The target is precorrin-2 dehydrogenase from Eubacteriales: MKKPHFPLFIDLSGKKTVVIGGGAIASRRVDTLLLFCENIEVIAPDVTEELQCLAAGGRIRWVADTYREEYLEGAFLVLAATGCPDCNEEVVRACRAKGILVNAVHRKELCDFYFPAVAVQGSLVAALTASGMNHKMARQAREEVAKVLERLDEGV

The starting binder is a 124-residue nanobody (VHH): QVQLVESGGGLVQAGGSLRLSCAASRYTSRLVIWAWFRRAPGKEREFVAAIKAVSDITYYADSVKGRFTISRDHAKNTVSLQMNSLRPEDTAVYYCAISLDIFGSGGEDEFNYWGQGTRVTVSA

A model of the two together, with the target as the first chain:
């Protein structure tokens, strides 16, 4: 039996995060990332309305283009979140060659890490994964944990 | 748990404006959705507007687009609903709600905390 992935809390301050893809999954990843880093670049020819708004407001940078390997330059963390599995695999291979941490959506075997379901309240941060096996369970667990964190933060 | 208190309801003439406010008893996570729902007499509670706290991205029911504006004051931990060009069919009790799941479908059953409601009456 494989061991579960070890959880870490990584400081993304001053580090570049690149998201390849602009659909609903990319948008959800960006929503979470906004709490942890300011240097987010999204590479996709088209993006959701939400990502367009974030780019217009300067919260992210949007490069309106298809993926090319040079777009990985300077990246600390990469999310391969396109609707094209072959494209995501190409991104993973390029990241591996460059020593860049990479997550590919719906392809847990290609991921260096799982993208967690996150709950935050004050200074408390909780991160959950079902190890890529049950996204619904992880989402439900996150909601229950968020309630717990809120109760604990009620104190002085 | 967080408590939500709405204010700003009242009686207004058709074509008028009101501004509703919702205050949370303490700071809430930025990974939440704040929303306004309303219940007209004899009807089910329906979605009006929402804002994602982390991004300030807003959503509106078709019936209120262009007339209502949801906004958030992060420093005061409050959400407001500016209601312009009011119509008699906007008459309802308006409820503030928070969902801890920013990726849900937006149905009312996914909202975890609810205010008591504030009554808005729009006269012809």
């Amino acid at each position: 039996m494989k061991k579960p992935h070890f959880p870490l809390f990584i400081d993304l301050s001053g580090k570049k995060t690149v998201v390849i893809g602009g659909g609903a999954i990319a948008s959800r990843r960006v929503d979470t990332l906004l709490l942890f880093c300011e240097n987010i670049e999204v590479i996709a020819p088209d993006v959701t309305e939400e990502l367009q708004c974030l780019a217009a407001g300067g919260r992210i940078r949007w490069v309106a283009d298809t993926y090319r390997e040079e777009y990985l330059e300077g990246a600390f963390l990469v999310l391969a979140a396109t609707g094209c599995p072959d494209c995501n695999e190409e991104v993973v291979r390029a990241c591996r060659a460059k020593g860049i941490l990479v997550n590919a959506v719906h392809r847990k075997e290609l991921c260096d890490f799982y993208f967690p379901a996150v709950a935050v309240q004050g200074s408390l941060v909780a991160a959950l994964t079902a190890s890529g096996m049950n996204h619904k369970m992880a989402r439900q667990a996150r909601e229950e944990v968020a309630k717990v964190l809120e109760r604990l933060d009620e104190g002085v | 748990q967080v408590q939500l208190v709405e204010s700003g309801g009242g009686l207004v003439q058709a074509g008028g404006s009101l501004r509703l406010s919702c205050a949370a008893s303490r700071y809430t996570s930025r990974l939440v959705i704040w929303a306004w729902f309303r219940r007209a007499p004899g009807k089910e509670r329906e979605f009006v507007a929402a804002i994602k706290a982390v991004s300030d991205i807003t959503y509106y029911a078709d019936s209120v687009k262009g007339r209502f504006t949801i906004s958030r004051d992060h420093a005061k931990n409050t959400v407001s609903l500016q209601m312009n060009s009011l119509r008699p069919e906007d008459t309802a009790v308006y409820y503030c709600a928070i969902s801890l799941d920013i990726f849900g479908s937006g149905g009312e059953d996914e909202f975890n905390y609810w205010g008591q409601g504030t009554r808005v009456t729009v006269s012809a």

Numbering runs sequentially along each chain, rather than by an antibody scheme. The binding calls here, like the structures behind them, come from prediction and not from experiment.

The site is mostly helical. The nanobody's CDR2 loop faces target D31, L35, E50 and C53. CDR1 lies along the target strand bearing V118, V120 and Q121 and reaches L35 and the acidic E150 and E154. CDR3 meets target R28 and the helix carrying R139, R142, E143 and K147. All replacements are in the binder.

Q: Trial 1 makes Y27->G/L100->F/Y113->P in CDR1 and CDR3. How does it compare with the start?

A: It underperforms in silico and is dropped. Binder positions 27 and 100 keep their backbone hydrogen bonds, but F100 leans on target A146 instead of K147. Proline loses the tyrosine's hydrogen bond to target E150, and binder N112 loses its bond to E143. The blame cannot be divided among the three replacements.

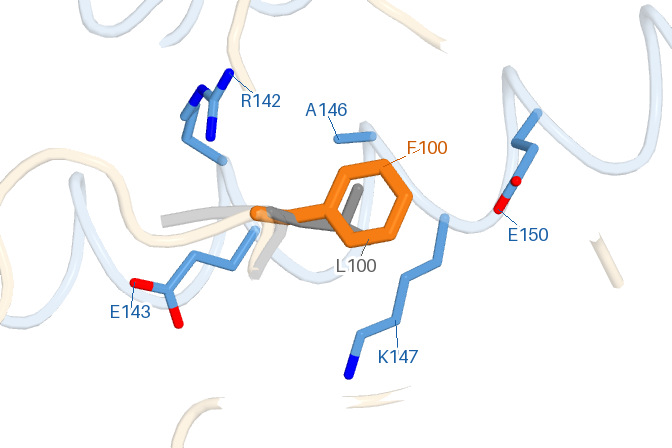
L100->F beside target R142, A146 and K147, with the old side chain gray, the new one orange and target residues blue. The close-ups each come from a single predicted structure, whose polar contacts are dashed; the text counts only contacts that most of the models share.

Q: What does T28->D in CDR1 do in trial 2?

A: It scores level with the start and is not kept. Threonine only grazes target Q121, while aspartate rests against Q121 and G122 and hydrogen-bonds to the G122 backbone. The added contacts bring no evident benefit.

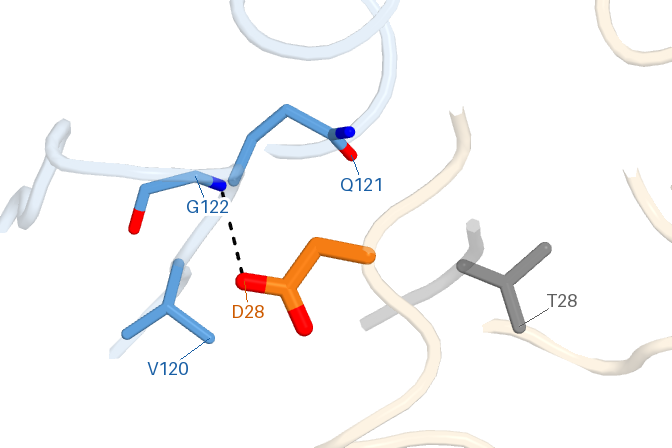
T28->D near target V120, Q121 and G122.

Q: Trial 3 introduces V54->W in CDR2. What happens?

A: The design scores far below the start and is discarded. Valine sits against target L35 while its backbone bonds to R59. With tryptophan, the binder has no reliable predicted placement, perhaps because the large ring cannot fit there.

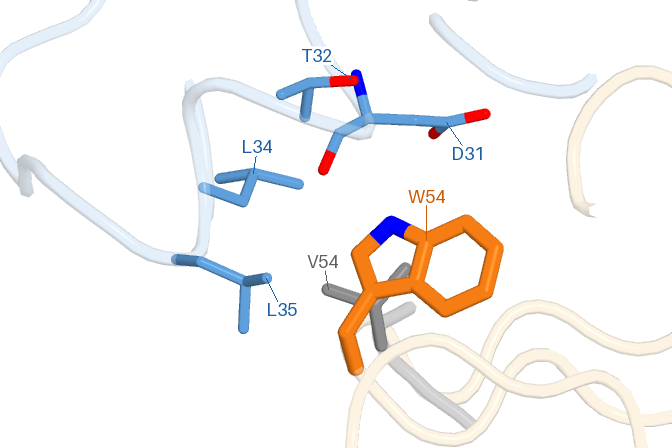
V54->W near target D31, L34 and L35.

Q: How does trial 4 fare with S29->N/S55->I/N112->G, one replacement per CDR?

A: It underperforms the start by a wide margin and is dropped. Originally, binder S29 hydrogen-bonds to the target V120 backbone and binder N112 to target E143, while S55 makes only glancing contact. The variant's modelled complex is too uncertain to reveal which change matters.

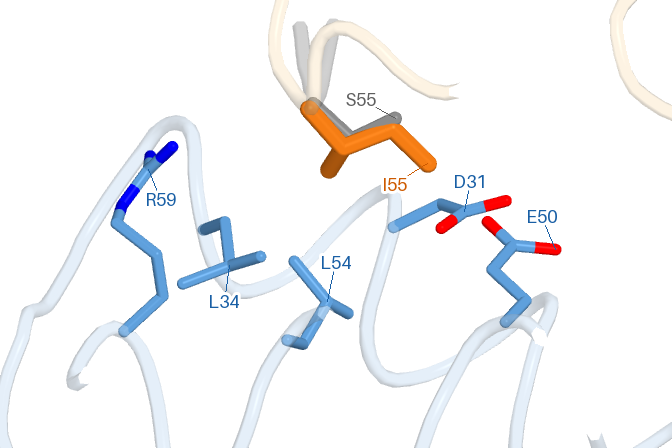
S55->I among target L34, E50, L54 and R59.

Q: Trial 5 tests K52->N in CDR2. Where does it land?

A: It scores far below the start, so lysine stays. Binder K52 forms salt bridges with both target D31 and E50. Asparagine is shorter and neutral, and no dependable binding arrangement emerges, suggesting that a long, positive side chain anchors this loop.

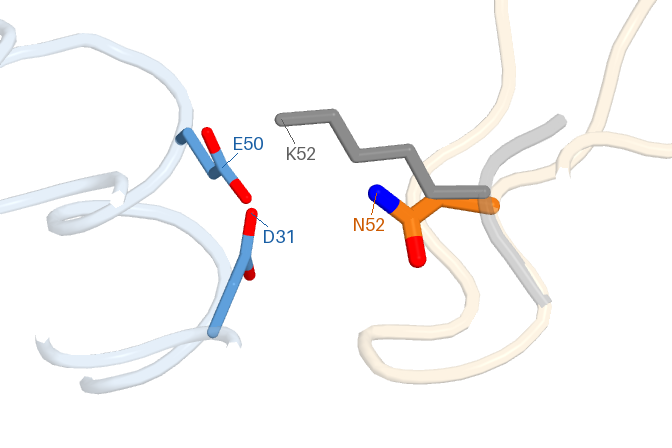
K52->N with target D31 and E50.

Q: What follows from F103->H in CDR3 in trial 6?

A: It outperforms the start in silico and becomes the running best. Both rings lie against target R28, but histidine also hydrogen-bonds to target D31, against which binder K52 now packs. A ring with polar nitrogens seems better suited to this charged patch.

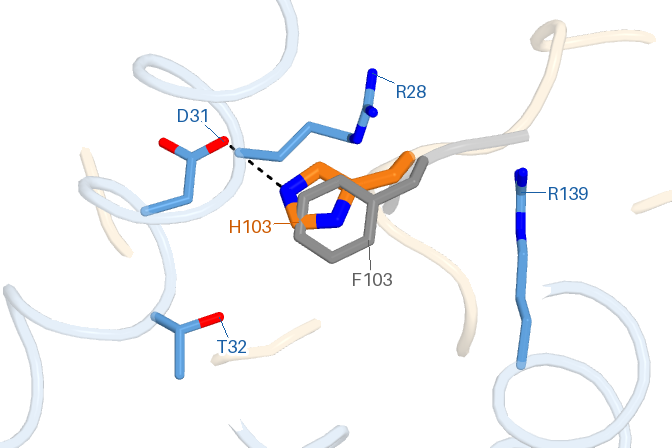
F103->H beside target R28, D31 and R139.

Q: Trial 7 adds R26->L/R30->T/I57->D, in CDR1 and CDR2, to the H103 design. What is the result?

A: It scores far below the running best and is discarded. Beforehand, binder R26 pairs with target E150, R30 touches L35, and I57 covers E50, C53 and L54. Afterwards the binder cannot be placed with confidence. Repulsion between the new aspartate and target E50 is plausible, but is not tested alone.

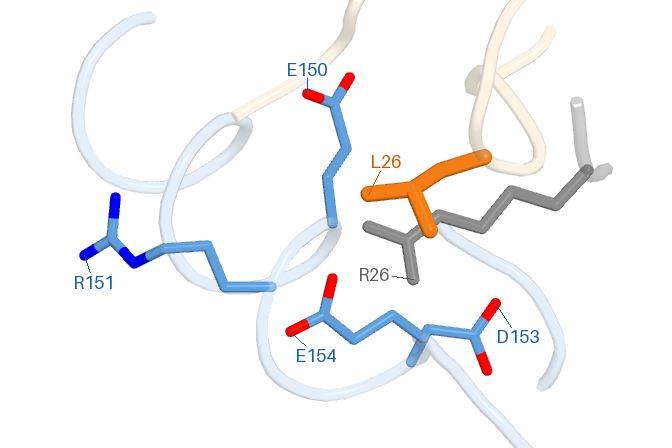
R26->L near target E150, D153 and E154.

Q: How does R30->H/L100->V/G104->Y, spanning CDR1 and CDR3, perform in trial 8?

A: It underperforms heavily and is dropped. Histidine preserves contact with target L35, but valine no longer reaches K147, and tyrosine finds no stable partner. Binder D101 also loses its salt bridge to target R139, Y27 its backbone bond to Q121, and I57 its contact with C53. The losses thus reach all three loops.

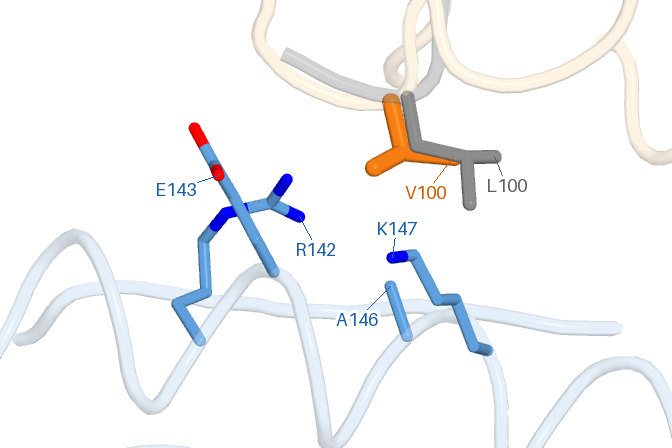
L100->V beside target R142, A146 and K147.

Q: Trial 9 makes I57->F in CDR2. How does it compare?

A: It scores above the running best and is carried forward with H103. The ring keeps contact with target E50 and C53 and trades L54 for E49, probably offering that helix a broader face. Binder K52 gains packing against target E50, and V54 against D31, while binder S55 takes over from Y59 in hydrogen-bonding to E50.

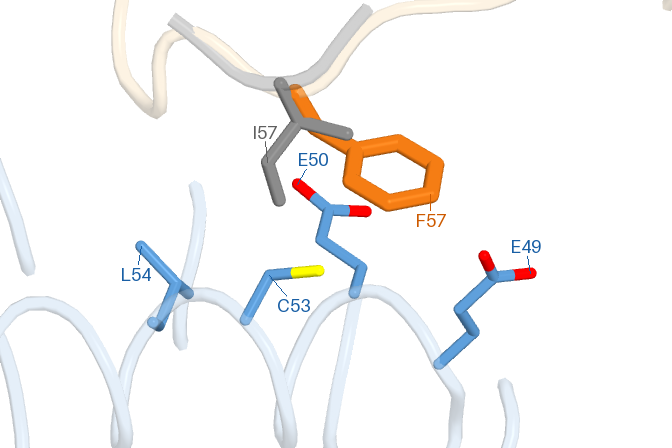
I57->F with target E49, E50, C53 and L54.

Q: And Y59->H, also in CDR2, in trial 10?

A: The design scores about the same, and tyrosine stays. In the running best it only brushes target E50, so histidine's lack of a lasting contact appears to cost little.

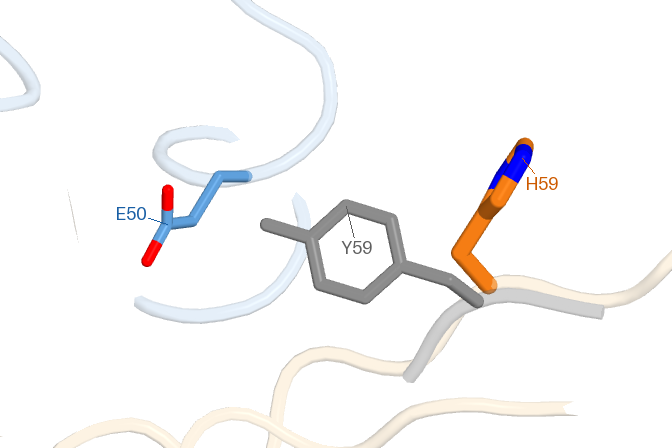
Y59->H near target E50.

Q: Trial 11 combines R26->W/R30->L/S55->T across CDR1 and CDR2. What comes of it?

A: The trio outperforms the running best in silico, and all three are kept. Tryptophan exchanges salt bridges with target E150, D153 and E154 for packing and a hydrogen bond at E150. Leucine touches target L35 more lightly than arginine does. Threonine gives up serine's bond to target E50 and meets L54, plausibly through its extra methyl group. No single replacement can claim the gain.

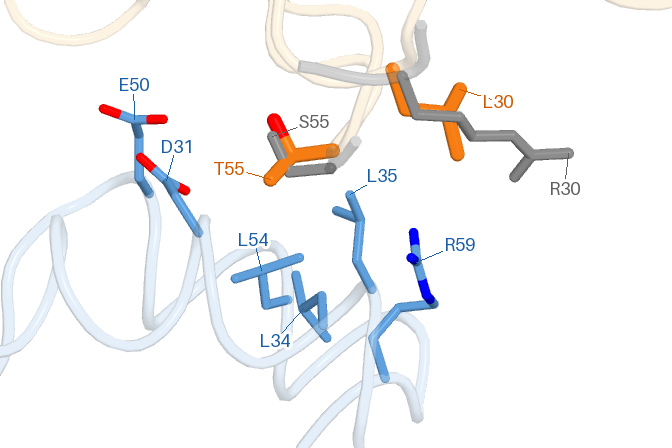
S55->T and R30->L among target L35, E50, L54 and R59.

Q: Where does T28->Q/L31->I/F57->L, in the same two loops, leave trial 12?

A: It scores far below the running best and is rejected. Binder T28 hardly engages the target, but L31 nestles against target L35 and V118, and F57 against E49, E50 and C53. Reshaping those two hydrophobic side chains may spoil the fit, though the variant yields no trustworthy complex to check.

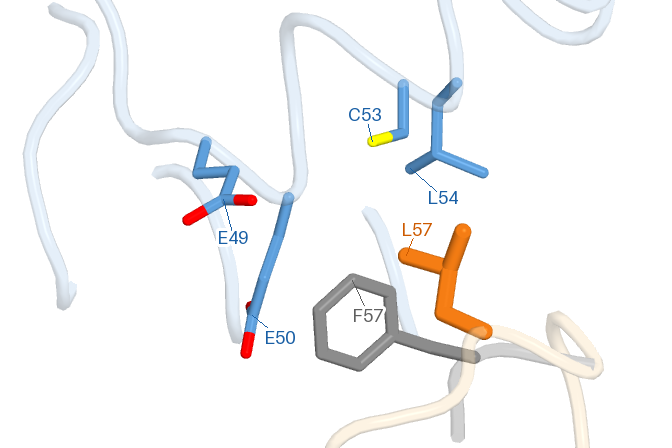
F57->L with target E49, E50 and C53.

Q: Trial 13 makes D101->N in CDR3. What is the effect?

A: It ties, roughly, with the running best and is not adopted. Aspartate forms a salt bridge with target R139 but also sits near the negative E143. Asparagine removes both attraction and repulsion, which may offset each other. Binder H103 also loses its backbone bond to R139.

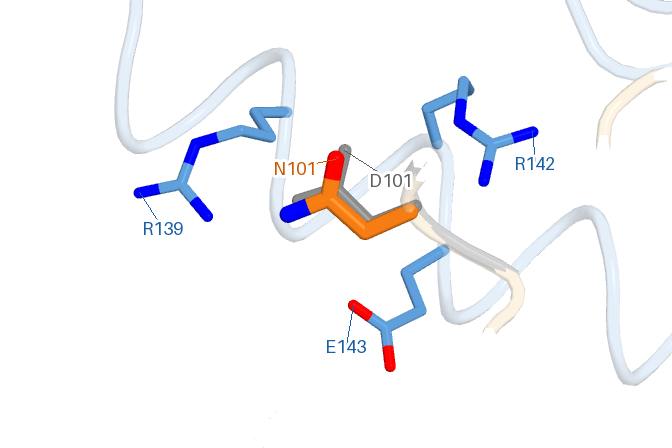
D101->N near target R139, R142 and E143.

Q: How does L100->F do on its own in trial 14?

A: It underperforms in silico, so leucine remains. Leucine lies against target E143 and K147, whereas phenylalanine spreads over A146, K147 and E150. The backbone bond to target R142 survives, but binder W26 and N112 lose their hydrogen bonds to E150 and E143, respectively. The bulkier ring may be displacing its neighbours.

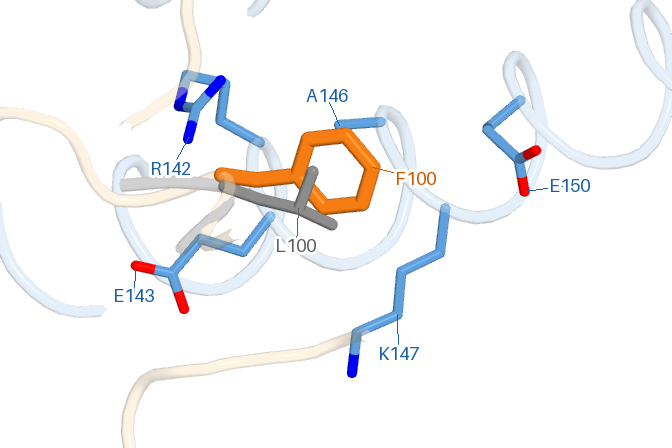
L100->F beside target E143, A146, K147 and E150.

Q: Trial 15 alters every CDR with W26->R/F57->I/H103->Q. How does it fare?

A: It scores below the running best and is set aside. Arginine touches target E154 without tryptophan's bond to E150, and isoleucine meets L54 instead of E49. Glutamine keeps contact with target R28 and the backbone bond to R139, but lacks histidine's bond to D31. This agrees with trials 6 and 9 without isolating a cause.

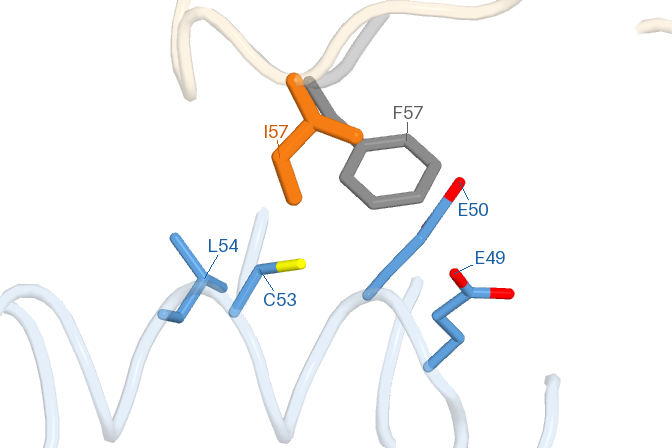
F57->I with target E49, E50, C53 and L54.

Q: What happens with Y59->F/L100->G/I102->Y, in CDR2 and CDR3, in trial 16?

A: The variant underperforms by a large margin and is dropped. Phenylalanine touches target E50 but has no hydroxyl to bond with it. Glycine retains the backbone bond to target R142 while losing the packing against E143 and K147. Tyrosine, like isoleucine, contacts target D31, but binder H103 loses its bonds to D31 and R139. Any of these changes could contribute.

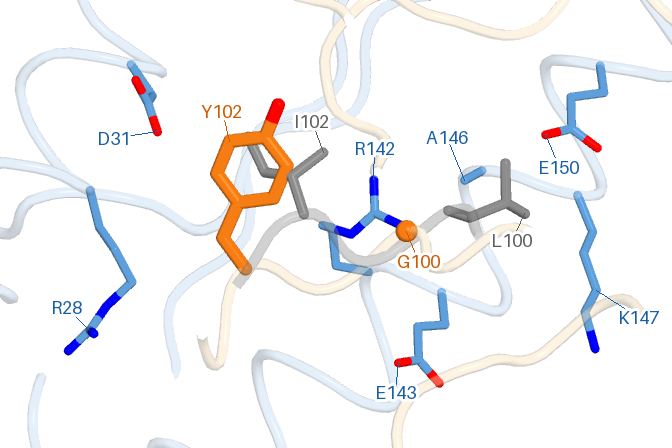
L100->G and I102->Y among target D31, R142, E143 and K147.

Q: Trial 17 tests L100->S in CDR3. How does it score?

A: It scores below the running best and is not kept. Serine hydrogen-bonds to target E143 but gives up leucine's packing. Binder W26, H103 and N112 lose their bonds to target E150, R139 and E143, respectively. Together with trial 14, this suggests that both leucine's size and its nonpolar character matter.

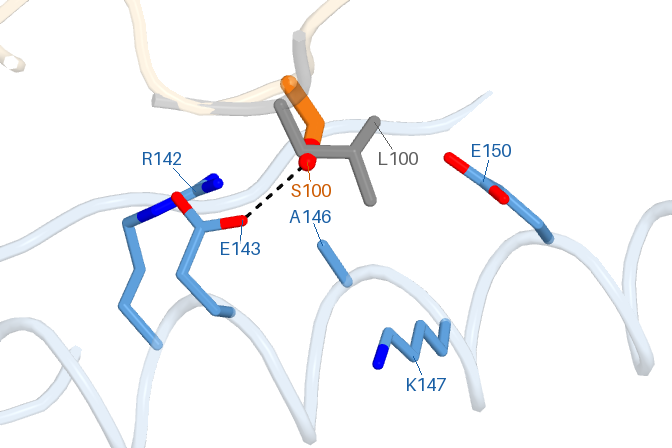
L100->S beside target R142, E143 and K147.

The best design overall comes from trial 11 and carries R26->W/R30->L/S55->T/I57->F/F103->H. It scores far above the start, with a confidently predicted interface.

Its sequence is: QVQLVESGGGLVQAGGSLRLSCAASWYTSLLVIWAWFRRAPGKEREFVAAIKAVTDFTYYADSVKGRFTISRDHAKNTVSLQMNSLRPEDTAVYYCAISLDIHGSGGEDEFNYWGQGTRVTVSA

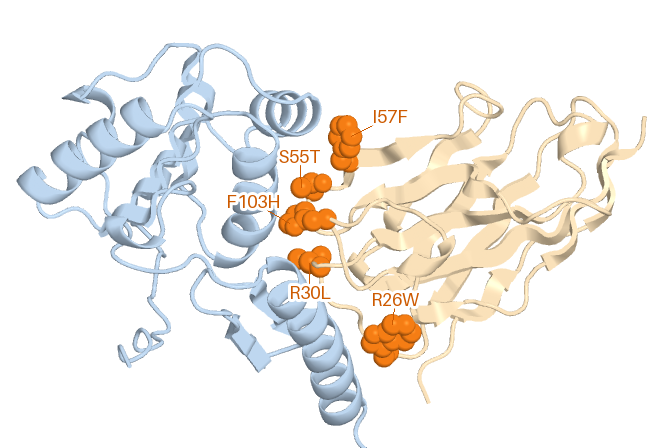
The final complex, with the target pale blue, the binder pale orange and side chains that differ from the start as orange spheres.

Against this target, the predictions favor a binder with lysine at 52 bridging target D31 and E50, histidine at 103 combining ring packing with a bond to D31, and an aromatic ring at 57 over E49, E50 and C53. They also prefer compact valine at 54 against target L35, and leucine at 100 against E143 and K147. Binder W26, L30 and T55 are supported only as a set. The favored design retains binder L31's hydrophobic contacts and the hydrogen bonds from Y27, S29, N112 and Y113, though none of these is tested alone.

Binder positions 28, 59 and 101 tolerate the single replacements tried. The predictions argue against removing the charge at 52, placing a bulky ring at 54, or putting an aromatic or small polar residue at 100, where new contacts come at the expense of neighbouring hydrogen bonds.